The target is a CsbD-like domain-containing protein from Rhodoferax sp. TH121.

Target sequence: MKDAARYWALVESNWKQLAGQAKAQWGKFTDEELTAIAGRREQFMGKLQEHYALSTLEVERQMAQWARKASEPWFKKPPEKDTPS

Starting minibinder: SEEEEKKHDELSNEIAKIQIDFLKKNPSPKVEKVFRMMIAVVMLELGVKSLEELYNKLKKAKSVKELVELMIKQFEKDGLKEEAEKIRKEYYNN

Backbone model:
């Protein structure tokens, strides 16, 4: 998969739905912070570093992992879930 | 699979630890940026088999330059030429 920018575009576009997953994953975020982040990658990274005292590398690893999983429903919608139901 | 994702997490975590150790010895904003670019490629683009190969080589790396070159070589082997070139340019750019 060569689409790191596509993952983040989907995260940003669907941020209201995905912010809850981010809060579940990283419990130190407030709702106000998540709203202010608005799915922007650099803002998200900065807040993770602040809250968790993690190295930039570990933050990057966790964010990439999360972004891939959080965007899966938009990329990997199964064919059995076609439009008509 | 869940087993493959767990193994992927374990290997990528070990690779990140190696990168962190090198940065602790010689802090550098440029190297930190390059290392972040590389771990993002690892997490988003590499499968478990490629990660095992890479980790076994990175354990033996003696320098930041060697680590970066091993990463670039692995990415090229896996068909990630654009990603490898971006990393090479960032690391070797003046």
């Amino acid at each position: 998969m060569k689409d790191a920018a596509r993952y983040w575009a989907l995260v940003e576009s669907n941020w209201k739905q995905l912010a809850g997953q981010a809060k579940a994953q990283w419990g130190k975020f407030t709702d106000e912070e998540l709203t202010a982040i608005a799915g922007r990658r650099e803002q998200f990274m900065g807040k993770l570093q602040e809250h968790y005292a993690l190295s930039t590398l570990e933050v990057e690893r966790q964010m990439a992992q999360w972004a891939r999983k959080a965007s899966e429903p938009w990329f990997k919608k199964p064919p059995e879930k076609d439009t008509p139901s | 699979s869940e087993e493959e994702e767990k193994k992927h997490d374990e290997l990528s975590n070990e690779i990140a630890k190696i990168q962190i150790d090198f940065l602790k010895k010689n802090p550098s904003p440029k190297v930190e940026k390059v290392f972040r670019m590389m771990i993002a490629v690892v997490m988003l683009e590499l499968g478990v088999k490629s990660l095992e190969e890479l980790y076994n080589k990175l354990k033996k790396a003696k320098s930041v330059k060697e680590l970066v070159e091993l990463m670039i070589k692995q990415f090229e082997k896996d068909g990630l030429k654009e990603e490898a070139e971006k990393i090479r340019k960032e690391y070797y750019n003046n």

Every structure and every effect on binding described here comes from computation, not experiment.

## Mutant 1

Swapping Leu23 to His, in binder helix 1, gives much higher predicted affinity. Leucine only grazes target Leu57, whereas the histidine ring rests against it. Elsewhere, binder Glu32 also reaches Leu57, Arg36 gains a salt bridge to target Glu42, and Glu45 meets target Asp3, while binder Asp9, Asn13 and Gln19 each give up a contact. Better enclosure of Leu57 may contribute, though the wider interface shifts too. This mutant becomes the parent.

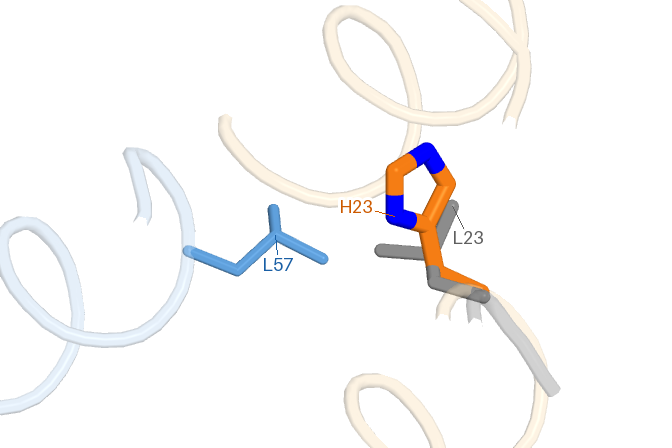
Leu23 to His beside target Leu57, with the old binder laid onto the new pose (old side chain gray, new orange, target residues blue). These views use one predicted model apiece and draw its polar contacts as dashes; the description keeps to bonds found in a majority of the models.

## Mutant 2

For predicted binding, Gln19 to Leu is inconsequential. Both side chains, on binder helix 1, only brush target Leu57, so added hydrophobicity seems to have little to work with. Gln19 stays.

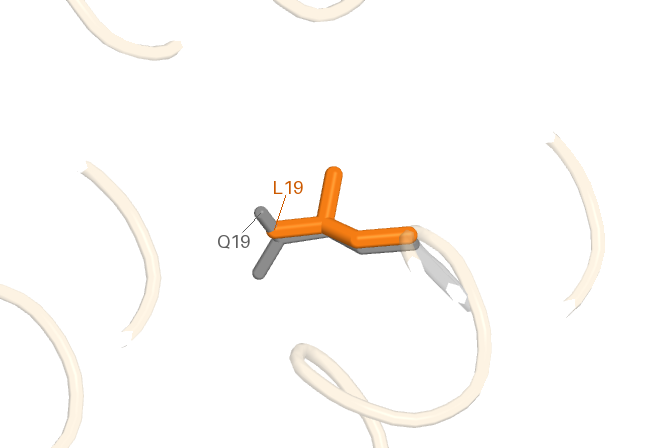
Gln19 to Leu, with no target residue near enough to draw.

## Mutant 3

Asn13 to Leu on the binder sends modelled binding sharply down. In the parent, this helix 1 asparagine hydrogen-bonds to target Arg61. Leucine is similar in size but cannot accept that bond, a plausible cause, although the mutant's placement is too uncertain to read contacts from. Asn13 is kept.

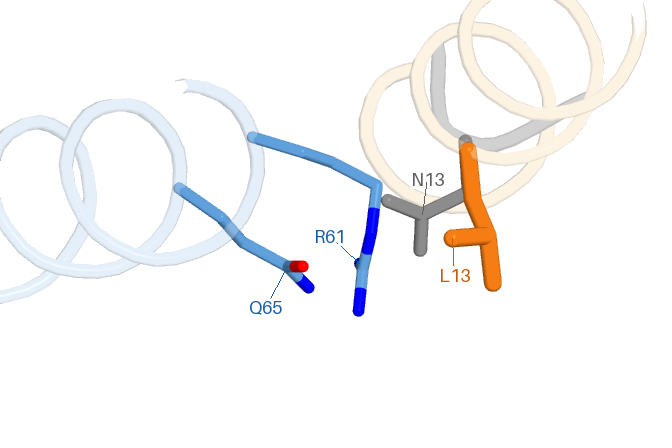
Asn13 to Leu, laid onto the parent's pose, near target Arg61 and Gln65.

## Mutant 4

All told, the Phe35 to Tyr mutant is predicted to bind no differently. Either ring, on binder helix 2, lies against target Leu57. Binder Glu32 and Arg36 lose touch with that leucine, but the hydroxyl brings no net change, and Phe35 remains.

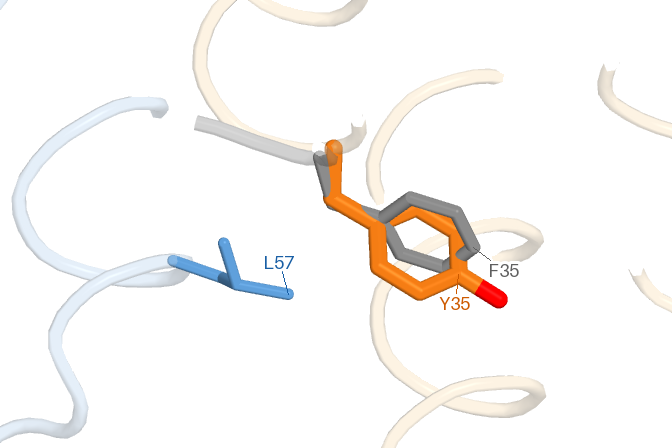
Phe35 to Tyr beside target Leu57.

## Mutant 5

If Ile20 is swapped to Thr, binding is expected to be poorer. Isoleucine sits against target Leu57 from binder helix 1, and the smaller, more polar threonine hardly reaches it. Binder Arg36 also loses its salt bridge to target Glu42 and its contacts with Thr56 and Leu57, though binder Asp9 regains a hydrogen bond to target Gln65. Hydrophobic bulk appears useful here, and Ile20 stays.

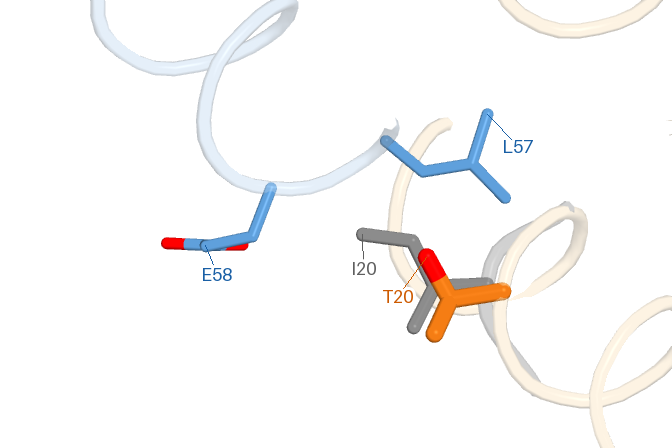
Ile20 to Thr near target Leu57 and Glu58.

## Mutant 6

The mutant combining Glu32 to His with Ser50 to Tyr is predicted to lose a great deal of affinity. On binder helix 2, histidine keeps the glutamate's contacts with target Thr56 and Leu57 but lacks its hydrogen bond to Thr56. Position 50, in helix 3, has no lasting contact with the target as either residue. The lost bond or charge may matter, but an indirect effect of the tyrosine cannot be excluded. Both swaps are dropped.

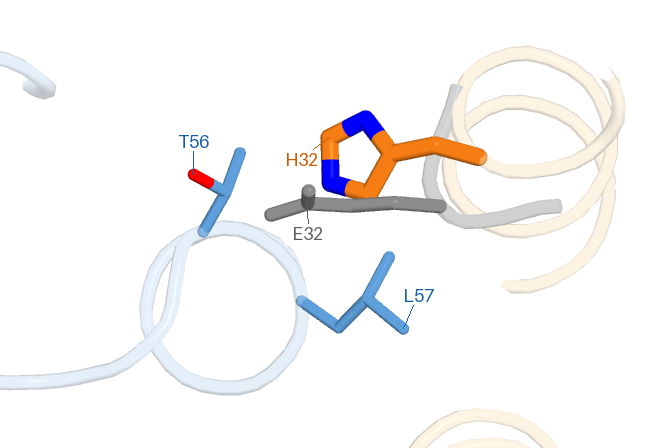
Glu32 to His beside target Thr56 and Leu57.

## Mutant 7

With Ile39 to Tyr, computed affinity is far lower than the parent's. Isoleucine, in the middle of binder helix 2, nestles among target Leu57, Glu60 and Arg61. The mutant has no dependable docked arrangement; perhaps the long, rigid ring cannot fit that space. The parent stands.

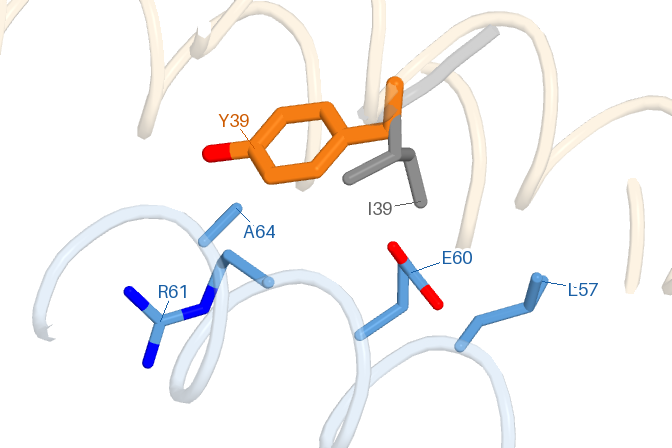
Ile39 to Tyr, laid onto the parent's pose, among target Leu57, Glu60, Arg61 and Ala64.

## Mutant 8

Ile39 to Arg is very harmful to predicted binding. Arginine could in principle pair with target Glu60, but it would also bring positive charge beside target Arg61, and again the complex cannot be modelled reliably. Together, the two swaps suggest that this site prefers a compact hydrophobic side chain. Ile39 is retained.

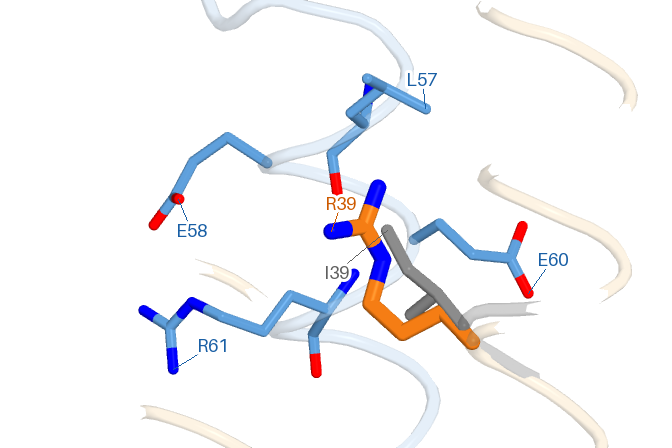
Ile39 to Arg, laid onto the parent's pose, among target Leu57, Glu58, Glu60 and Arg61.

## Mutant 9

Asp9 to Asn plus Glu32 to Lys takes predicted binding far below the parent's. Binder Asp9, in helix 1, forms a salt bridge with target Lys69, and binder Glu32 hydrogen-bonds to target Thr56. One charge is now neutralized and the other reversed, which could undo both interactions. The resulting pose is uncertain and neither swap is isolated. Both acids stay.

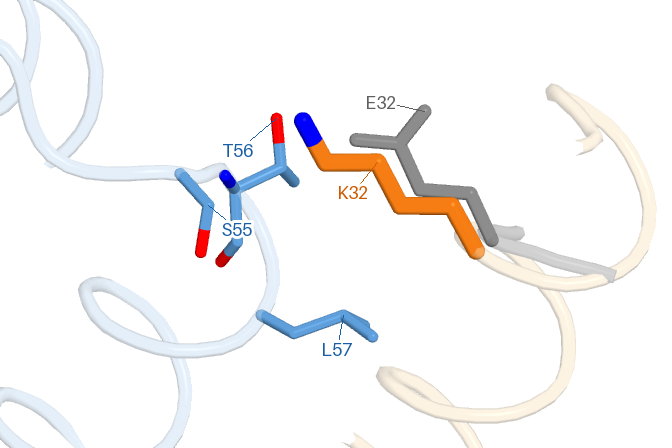
Glu32 to Lys, laid onto the parent's pose, near target Ser55, Thr56 and Leu57.

## Mutant 10

Overall, the Ala40 to Tyr mutant binds more weakly in the model. Alanine, on binder helix 2, just skims target Glu60, while tyrosine reaches target Ala4 and hydrogen-bonds to Trp8. These added contacts do not explain the decline, though the bulky ring may be awkward to accommodate. The swap is discarded.

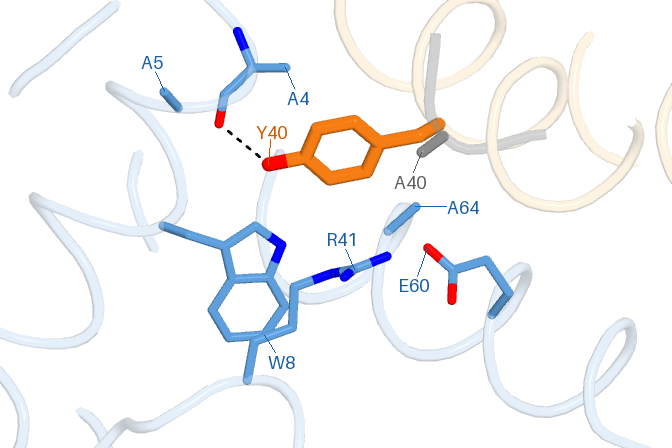
Ala40 to Tyr among target Ala4, Ala5, Trp8, Arg41, Glu60 and Ala64.

## Mutant 11

With Leu80 swapped to Met, binding is expected to be comparable. This binder loop position makes no persistent contact with the target in either form, consistent with the indifference. Leu80 remains.

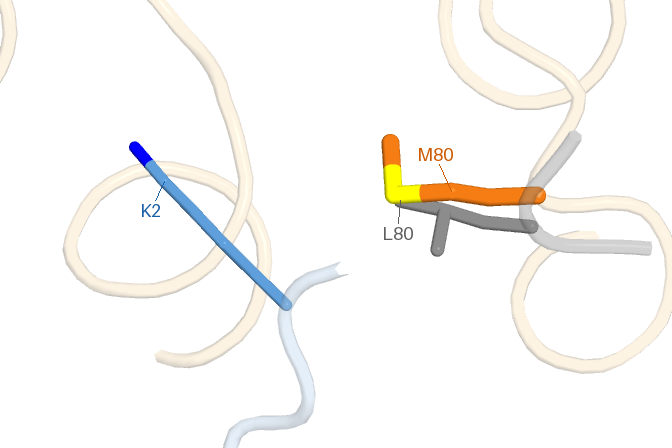
Leu80 to Met, with target Lys2 nearby.

## Mutant 12

The mutant carrying His8 to Tyr and Leu44 to Ala is predicted to lose affinity. In binder helix 1, either ring at position 8 lies against target Arg68. In helix 2, alanine still touches target Ala4 and Tyr7 but gives up leucine's contacts with Ala64 and Arg68, along with the backbone hydrogen bond to Tyr7. Binder Asp9 gains a salt bridge to Arg68. The trimmed leucine is a plausible cause, but the swaps are not separated. Neither is kept.

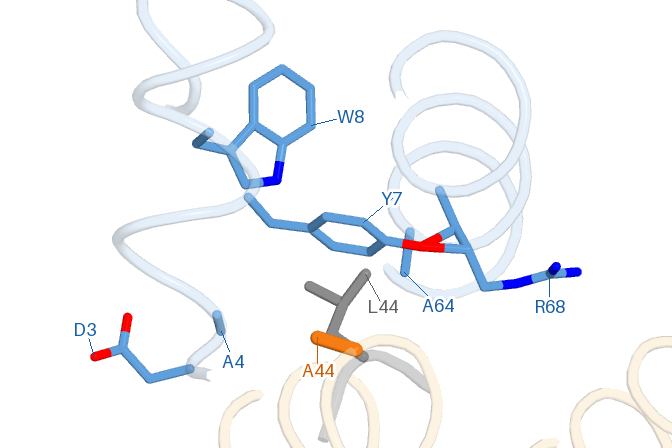
Leu44 to Ala among target Asp3, Ala4, Tyr7, Trp8, Ala64 and Arg68.

## Mutant 13

Ala40 to Gln together with Glu45 to Leu, both in binder helix 2, gives higher computed affinity. Glutamine lies along target Glu60 and hydrogen-bonds to it, and is slimmer and more flexible than the tyrosine tried earlier. Leucine keeps the contacts with target Lys2 and Asp3, losing a hydrogen bond to the Ala4 backbone but removing a negative charge beside Asp3. Binder Arg36 slips off target Leu57. Either swap could account for the gain, and both enter the new parent.

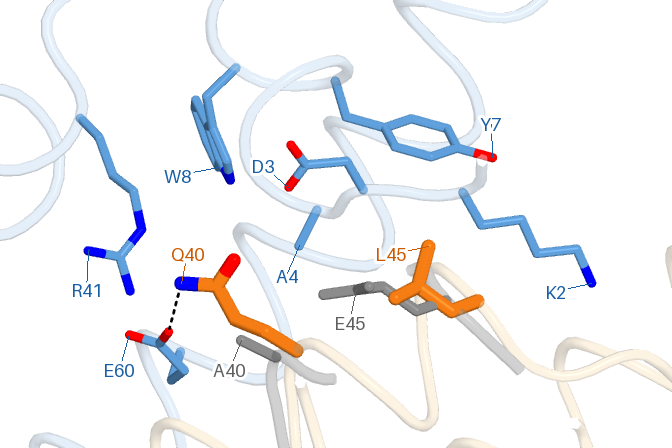
Ala40 to Gln and Glu45 to Leu among target Lys2, Asp3, Ala4, Tyr7, Trp8, Arg41 and Glu60.

## Mutant 14

Leu45 to Ala is detrimental to modelled binding. Leucine covers target Lys2 and Asp3, whereas alanine only grazes Lys2, and neighbouring binder Leu44 loses its backbone hydrogen bond to target Tyr7. Both side chains are uncharged, so leucine's reach appears to count. Leu45 stays.

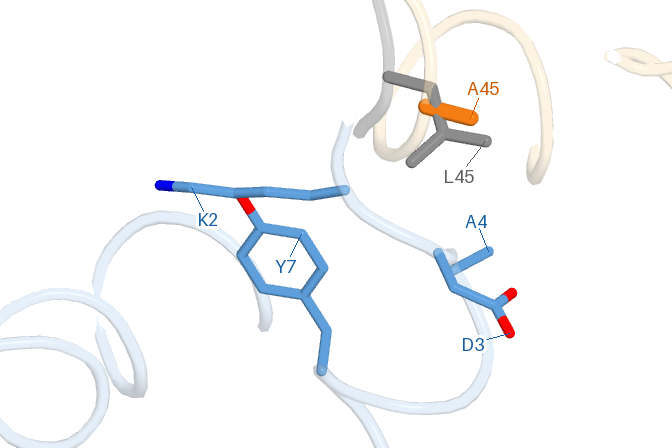
Leu45 to Ala near target Lys2, Asp3, Ala4 and Tyr7.

## Mutant 15

Met43 to Phe, in binder helix 2, leaves predicted binding flat. The ring meets the same target residues, Arg61, Ala64 and Gln65, and the backbone adds a hydrogen bond to target Arg68. Meanwhile binder Asn13 and Glu32 lose hydrogen bonds to target Gln65 and Thr56, respectively, and binder Leu44 leaves Ala64. Gains and losses may cancel. Met43 is kept.

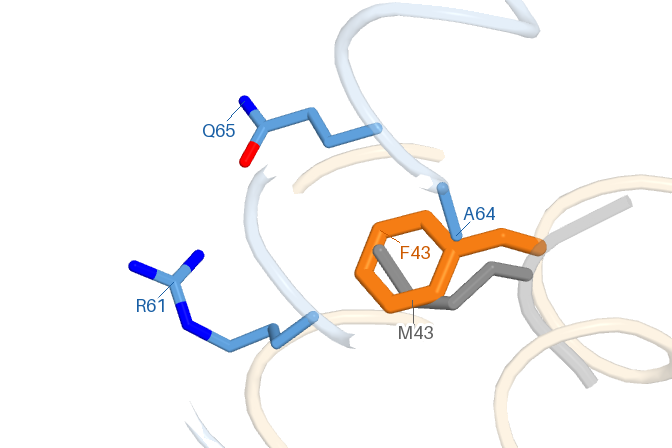
Met43 to Phe beside target Arg61, Ala64 and Gln65.

## Mutant 16

On balance, the Leu44 to Met mutant is computed to bind like the parent. Methionine preserves the contacts with target Ala4, Tyr7 and Ala64 and the backbone hydrogen bond, trading Arg68 for Trp8. Binder Asp9 also bonds to target Gln65, and binder Gln40 reaches Ala4. Either sizeable hydrophobic side chain seems to serve, and Leu44 remains.

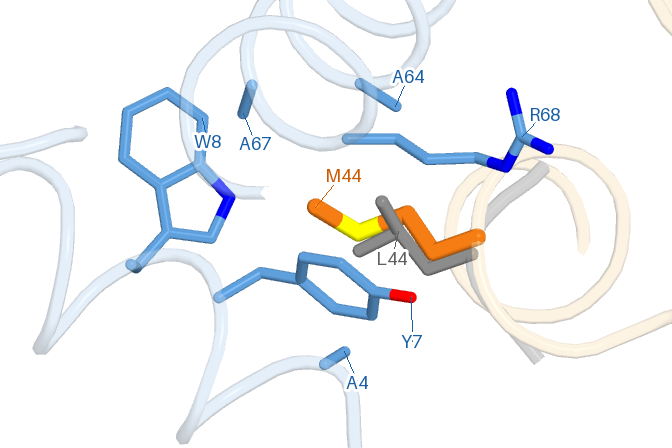
Leu44 to Met among target Ala4, Tyr7, Trp8, Ala64, Ala67 and Arg68.

## Mutant 17

If Lys86 is swapped to Glu, binding is predicted to be better. Lysine, on binder helix 5, has no regular partner on the target. Glutamate touches target Met1 and hydrogen-bonds to its backbone, plausibly suiting the positively charged amino terminus. Binder Val41 and Glu83 also gather around Met1. The gain comes despite Glu83 approaching the like-charged target Asp3, binder Glu32 losing its bond to target Thr56, and binder Leu45 leaving target Lys2. This mutant becomes the parent.

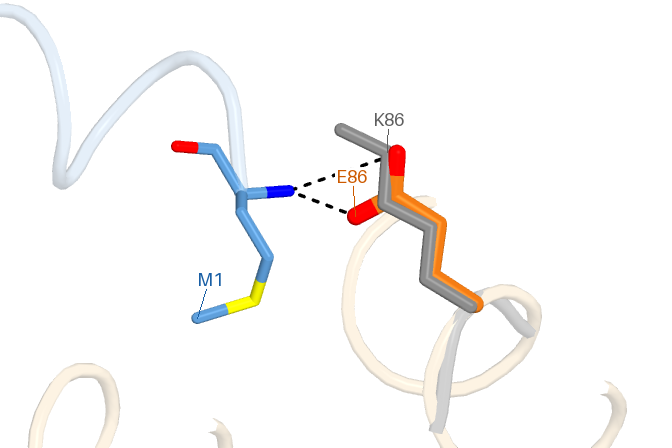
Lys86 to Glu beside target Met1.

## Mutant 18

The Val41 to Ile mutant is expected to keep the parent's affinity. Both side chains, on binder helix 2, touch target Met1. Binder Gln40 gains contact with Met1 as Glu83 loses it, and the extra carbon offers no evident advantage. Val41 stays.

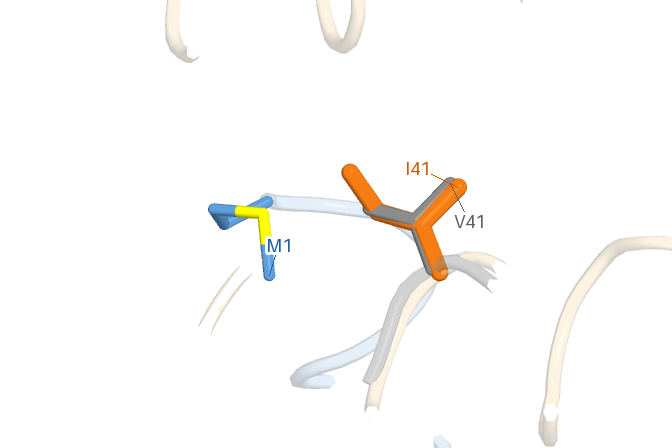
Val41 to Ile beside target Met1.

## Final design

The best design is mutant 17, carrying Leu23 to His, Ala40 to Gln, Glu45 to Leu and Lys86 to Glu. It is predicted to bind far better than the start, with a confidently modelled interface.

Final sequence: SEEEEKKHDELSNEIAKIQIDFHKKNPSPKVEKVFRMMIQVVMLLLGVKSLEELYNKLKKAKSVKELVELMIKQFEKDGLKEEAEEIRKEYYNN

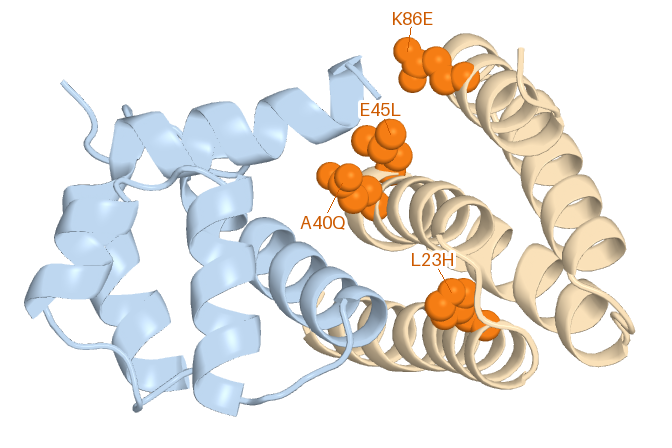
The final complex, with the target pale blue, the binder pale orange and side chains that differ from the start as orange spheres.

## What the target wants

The predictions favor enclosing target Leu57 with binder Ile20, His23, Phe35 and a compact hydrophobic Ile39. Further along helix 2, they favor substantial nonpolar side chains: Met or Phe at 43 against target Arg61, Ala64 and Gln65, Leu or Met at 44 against Ala4 and Tyr7, and Leu at 45 near Asp3.

Around this core, they favor polar partners: binder Asn13 for target Arg61, Gln40 for Glu60 (tested only alongside Leu45), and Glu86 for the Met1 backbone. Binder Arg36 bridges target Glu42 and Glu60, and binder Glu5 pairs with target Arg68, though neither was varied. Binder Asp9 and Glu32 look worth keeping, but the evidence comes only from double swaps, and the Glu32 hydrogen bond itself appears dispensable.

The predictions argue against Tyr or Arg at binder position 39, Tyr at 40, Leu at 13, and shrinking 20, 45 or, less certainly, 44. The hydrophobic swaps tried at 19, 41 and 80 bring no predicted benefit.